# Fitting a minibinder to an acyl carrier protein

A surface crowded with carboxylates is awkward to bind. Aspartate and glutamate hold water tightly, and covering them costs energy unless something takes that water's place. This site, on an acyl carrier protein from Paraburkholderia, mixes such acids with leucine and methionine, so a binder has two quite different chemistries to deal with side by side.

Target sequence: MQTNIEERVKKIIAEKMDIPATGISNGASLVADIGCDSLDLLELVMDVEDEFGLEISDEGAEKLQTVQQVIDYVMAEVAA

Starting design, a minibinder of 77 residues: SNLTKEEQEALEERIIKIQTPIIVAELEKDPNPESDKELRSRIAAAMRKYAKGLLSYRAKLQLMRIVHAKMKPYIKQ

Backbone model:
């Protein structure tokens, strides 16, 4: 596992939602716990694509519901 | 919804085609975002102003991706 993927994902979320990165639990729901609305999620998906040089499919984006799921997705794509 | 999946997808495709030029025209009023991140923020703001509440999350993502691609050449270097 690259040591900074989790930190980089949490930084993207923290900056978008104006919350401290240290307050973001890996199991947190993006909608229910962090408070993203649908447009926040769209921006988040594309911010993650840019940060990591990825393309996230529409189907893949729909499955990203928690912070850990975002981290896992990025880790899988970087390892490929 | 009373629509089939195929009917809903076709409706959303039509909404995207209608909304794309409207959102692009709004963004062209001040066309030089500082970054991809700022461009996405501007698109989201335009979508809140002009987009119908009928689009699913997937269709909203498609609309944002389409508009972003059209406006990307305007991003400041």

The structures and binding effects described here all come from prediction, and none from measurement. Each mutant makes one replacement in the binder and is compared with the running best, which at first is the starting design.

## The binder's second and third helices

The first mutant changes arginine 65 to aspartate, in helix 3. The starting design cannot be placed on the target with confidence, so the arginine has no known partner. The predicted effect is a decrease in binding. The mutant's placement is uncertain too, but swapping a positive charge for a negative one plausibly hurts near so acidic a surface.

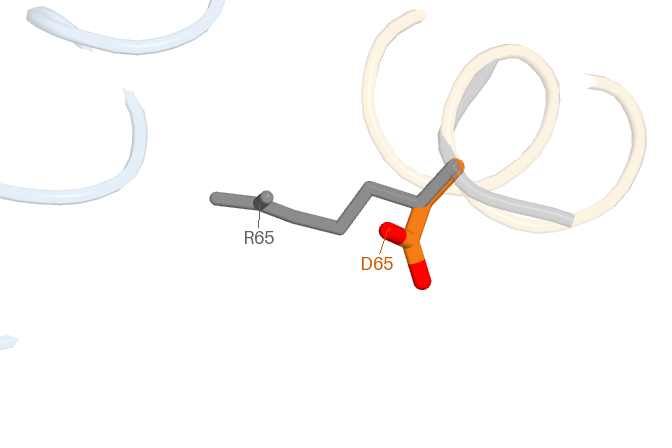
Arginine 65 to aspartate, with the old side chain in gray and the new in orange; target residues, blue in these close-ups, are too distant to appear here. Each close-up shows one of several predicted models, with close polar atoms joined by dashes; only those that persist from model to model count as bonds in the text.

Lysine 60 to arginine alters another helix 3 residue with unknown contacts. Predicted recognition of the target is about equal to that of the running best. The complex stays ill defined, and exchanging one long cation for another may simply change too little.

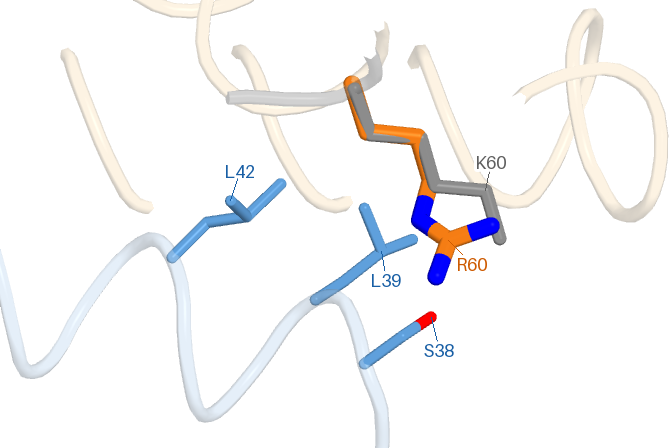
Lysine 60 to arginine, with target Ser38, Leu39 and Leu42.

Next door is leucine 61 to proline, where the leucine likewise has no assignable partner. Next to the running best, this mutant is predicted to bind worse. No reliable arrangement emerges, but proline lacks the backbone NH that a helix needs and probably disturbs helix 3.

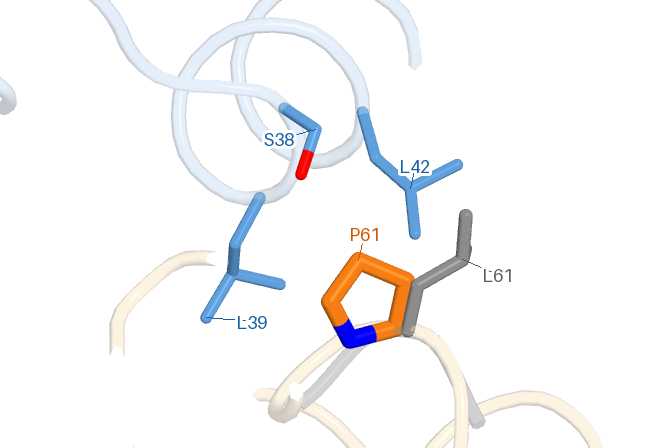
Leucine 61 to proline, with target Ser38, Leu39 and Leu42.

In helix 2, lysine 37 to arginine replaces a side chain whose neighbors on the target are uncertain. Computed binding hardly changes. The arginine does form salt bridges with target Glu15 and Asp47, so new ion pairs in a model need not mean a better design. Lysine stays.

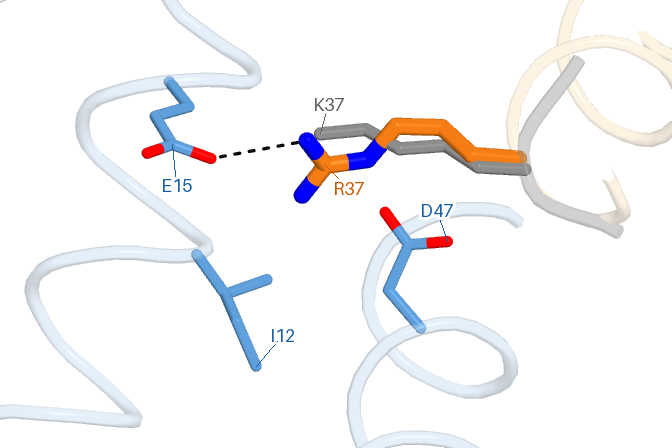
Lysine 37 to arginine, with target Ile12, Glu15 and Asp47.

Leucine 61 to glutamate returns to the unplaced leucine in helix 3. Modelled recognition is poorer than in the running best. There are no trustworthy contacts to inspect, though repulsion from the target's acids is a reasonable guess.

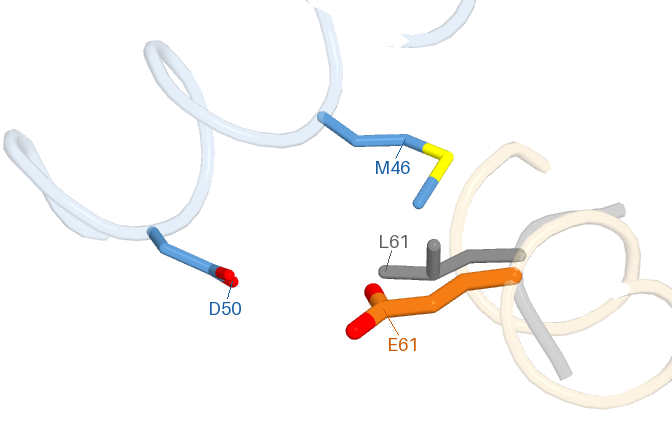
Leucine 61 to glutamate, with target Met46 and Asp50.

Tyrosine 57 to lysine exchanges a helix 3 aromatic ring, its contacts unknown, for a flexible cation. The mutant is expected to bind worse than the running best, and it finds no settled position. Extra positive charge apparently does not help everywhere, and this spot may need nonpolar surface.

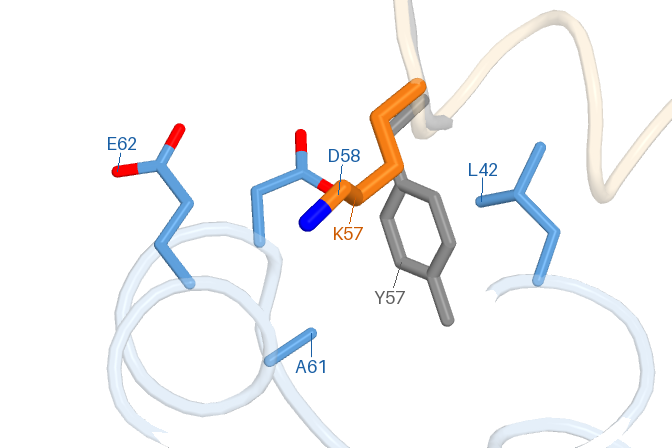
Tyrosine 57 to lysine, with target Leu42, Asp58, Ala61 and Glu62.

Alanine 44 to serine adds a hydroxyl to a helix 2 residue with no established partner. The prediction shows essentially no change in binding. With the docking still unresolved, this suggests only that another small side chain is tolerated.

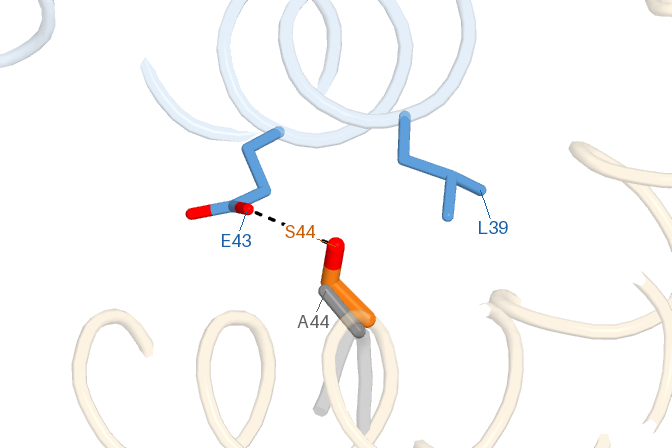
Alanine 44 to serine, with target Leu39 and Glu43.

Aspartate 36 to tryptophan also lies in helix 2, and what the acid touches is unknown. Predicted recognition is on a par with the running best. The model remains too uncertain to explain why so large a chemical change matters so little.

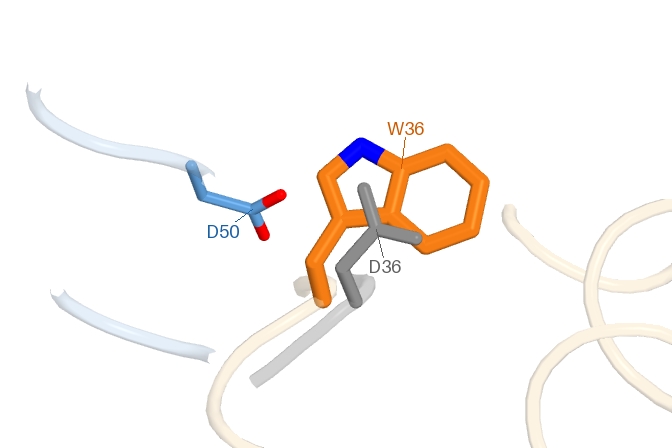
Aspartate 36 to tryptophan, with target Asp50.

Further along that helix, arginine 48 to phenylalanine replaces a cation that cannot yet be paired with anything. Compared with the running best, the mutant binds worse in the prediction. Its position is unreliable as well, but losing attraction to the acidic site is a likely cause.

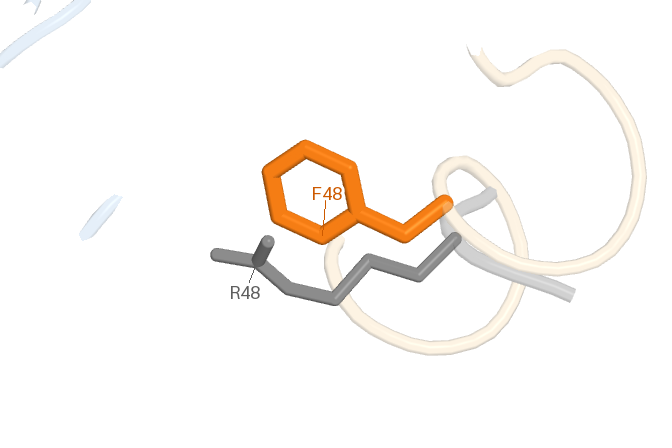
Arginine 48 to phenylalanine, with no target residue near enough to draw.

## Along the target helix from Ser38 to Asp50

Tyrosine 57 to leucine revisits the ring in helix 3, still without known contacts in the starting design. Predicted binding increases, and Leu57 is carried forward in a new running best. The complex now has a credible arrangement, with the leucine resting against target Ser38 and Leu42. Since leucine outdoes both tyrosine and lysine, the position seems to suit a compact hydrocarbon with no polar tip to bury.

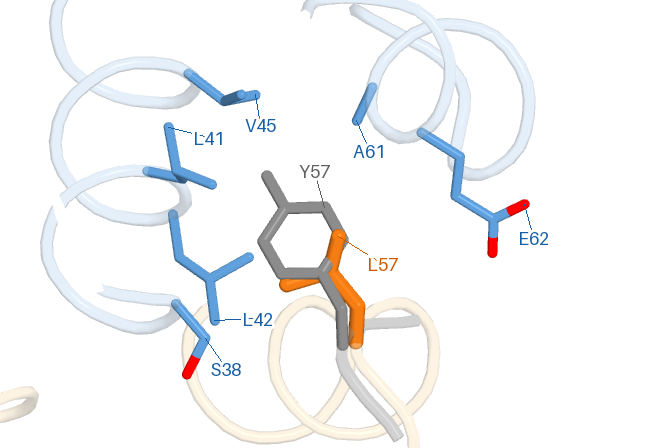
Tyrosine 57 to leucine, with target Ser38, Leu41, Leu42, Val45, Ala61 and Glu62.

Arginine 40 to glycine removes a helix 2 side chain that lies against target Met46 and Asp47 and forms salt bridges with Asp47 and Asp50. Computed recognition is far poorer than in the running best, and the binder loses its defined placement. Glycine gives up both the packing and the charge, and it also tends to loosen helices. Any of these could contribute.

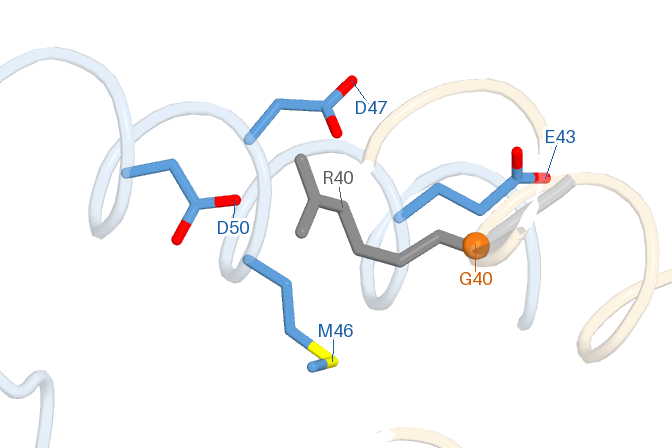
Arginine 40 to glycine, with target Glu43, Met46, Asp47 and Asp50.

Lysine 60 to phenylalanine replaces a side chain that now hydrogen bonds to target Ser38. This mutant is predicted to bind better and becomes the running best, keeping Leu57 and adding Phe60. The ring sits against target Ser38 and Leu39, and covering that leucine is probably worth more than the hydrogen bond, an advantage arginine would not offer to the same degree.

Other contacts shift as well. Binder Arg48 gains a salt bridge with target Glu43, and binder Leu57 trades target Ser38 for Ala61. Binder Lys37 and Arg40 lose their salt bridges to target Glu15 and Asp47, respectively.

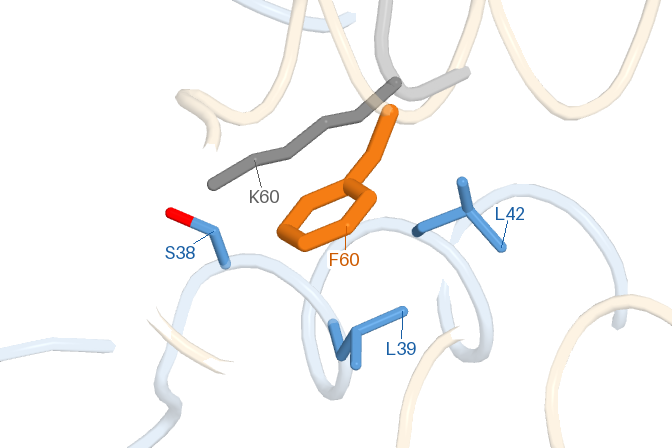
Lysine 60 to phenylalanine, with target Ser38, Leu39 and Leu42.

Lysine 52 to tyrosine falls in the loop between helices 2 and 3, where the lysine only grazes target Leu39. The predicted result is a large decrease in binding, and the complex is no longer well defined. So faint a contact does not explain the loss. The missing charge or the bulky ring could be responsible.

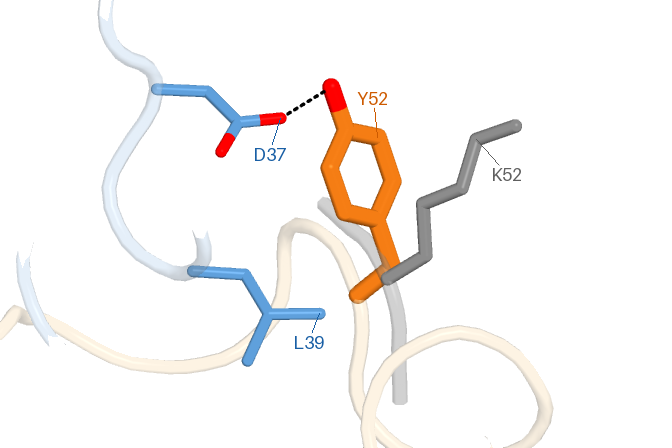
Lysine 52 to tyrosine, with target Asp37 and Leu39.

Alanine 44 to valine enlarges a side chain that now nestles against target Glu43. Modelled recognition falls far below that of the running best, with no dependable docking left. Serine was tolerated, albeit in a poorly defined complex, so size and shape are the likely problem. Valine's branch may hold the two helices apart, and it is also a poorer helix former than alanine.

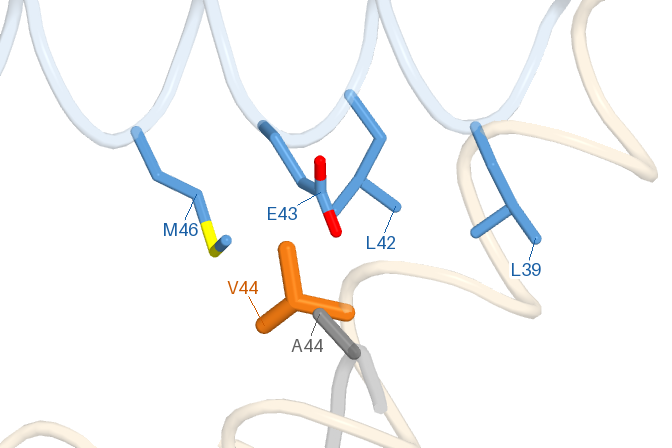
Alanine 44 to valine, with target Leu39, Leu42, Glu43 and Met46.

## Around target Asp58 and Asp37

Leucine 61 to arginine changes a residue that now touches target Leu42 and Asp58. Next to the running best, the mutant is predicted to bind far better, and it takes over with Arg61 joining Leu57 and Phe60.

The arginine lies against target Leu42 and Ala61, hydrogen bonds to the backbone of Ile56 and forms a salt bridge with Asp58. Binder Arg58 also gains contact with target Asp58 and a salt bridge with Glu59. Arginine probably suits this spot because its hydrocarbon stem can do some of leucine's work while its charged tip satisfies the polar groups beyond. The same reading fits glutamate's poor showing here.

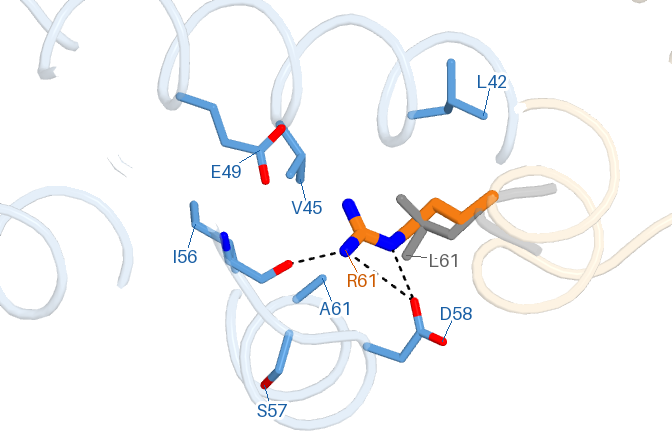
Leucine 61 to arginine, with target Leu42, Val45, Glu49, Ile56, Ser57, Asp58 and Ala61.

Lysine 52 to alanine shortens the loop residue, which at this stage just brushes target Asp37 and Leu39. Computed binding drops sharply. The alanine makes no lasting contact, binder Arg40 loses target Met46, and binder Arg58 stops resting against target Glu62. Since small and large neutral residues both fare badly, bulk alone is an unlikely explanation. Lysine's charge may matter even without a close partner.

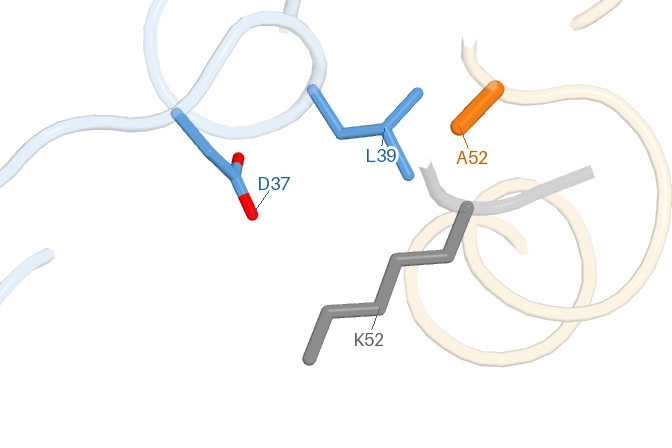
Lysine 52 to alanine, with target Asp37 and Leu39.

Arginine 61 to glutamine puts a shorter, neutral side chain in place of the one engaging target Leu42, Ile56, Asp58 and Ala61. Predicted recognition is poorer than in the running best. Glutamine merely leans on target Asp58, and binder Met64 loses target Leu42, although binder Lys37 picks up target Asp50. Polarity alone seems insufficient here without arginine's reach and charge.

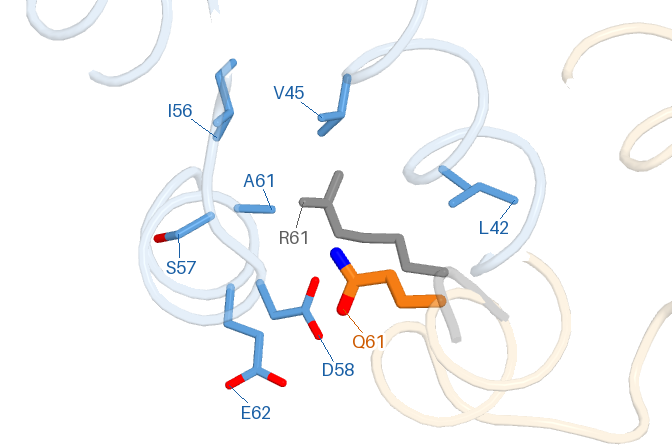
Arginine 61 to glutamine, with target Leu42, Val45, Ile56, Ser57, Asp58, Ala61 and Glu62.

Lysine 52 to arginine again replaces the loop residue that skims target Asp37 and Leu39. The mutant is expected to bind about as well as the running best, so lysine stays. The new arginine forms a salt bridge with target Asp37 while binder Arg48 loses its own to that acid, which may amount to an even trade. Alongside tyrosine and alanine, this points to a need for a long, positive side chain.

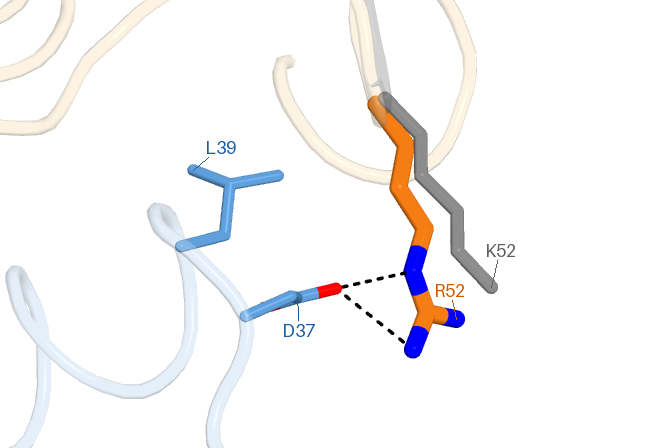
Lysine 52 to arginine, with target Asp37 and Leu39.

## The whole interface

The best design overall carries tyrosine 57 to leucine, lysine 60 to phenylalanine and leucine 61 to arginine. It is predicted to bind far better than the starting design, and its interface is modelled with confidence.

Final sequence: SNLTKEEQEALEERIIKIQTPIIVAELEKDPNPESDKELRSRIAAAMRKYAKGLLSLRAFRQLMRIVHAKMKPYIKQ

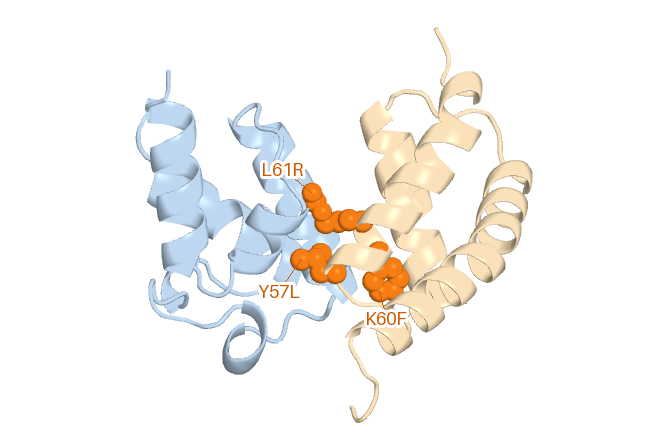
The final complex, with the target in pale blue, the binder in pale orange and the side chains that differ from the start as orange spheres.

The predictions favor a nonpolar center ringed by positive charge. In the center, binder Leu57 meets target Leu41, Leu42 and Ala61, and binder Phe60 covers target Ser38 and Leu39. Binder Met47 adds to the cover on target Leu39, and binder Met64 spans target Leu42 and Met46. The binder's backbone at Leu55 hydrogen bonds to target Ser38. These last residues were never varied, so their roles rest on the model alone.

Around the edge, the predictions favor long cations. Binder Arg61 links the nonpolar patch to target Asp58, which also pairs with binder Arg65. Binder Arg58 pairs with target Glu59 and Glu62, and binder Arg48 with target Asp37, Asp40 and Glu43. Binder Arg40 rests on target Met46, and loop position 52 does well with either lysine or arginine.

The predictions argue against acids at binder positions 61 and 65, proline in helix 3, a branched side chain in place of the small Ala44, and removing the cations at 40, 48, 52 or 61. They also argue against adding charge indiscriminately: at 57 and 60, where the binder faces the target's leucines, they favor a nonpolar side chain.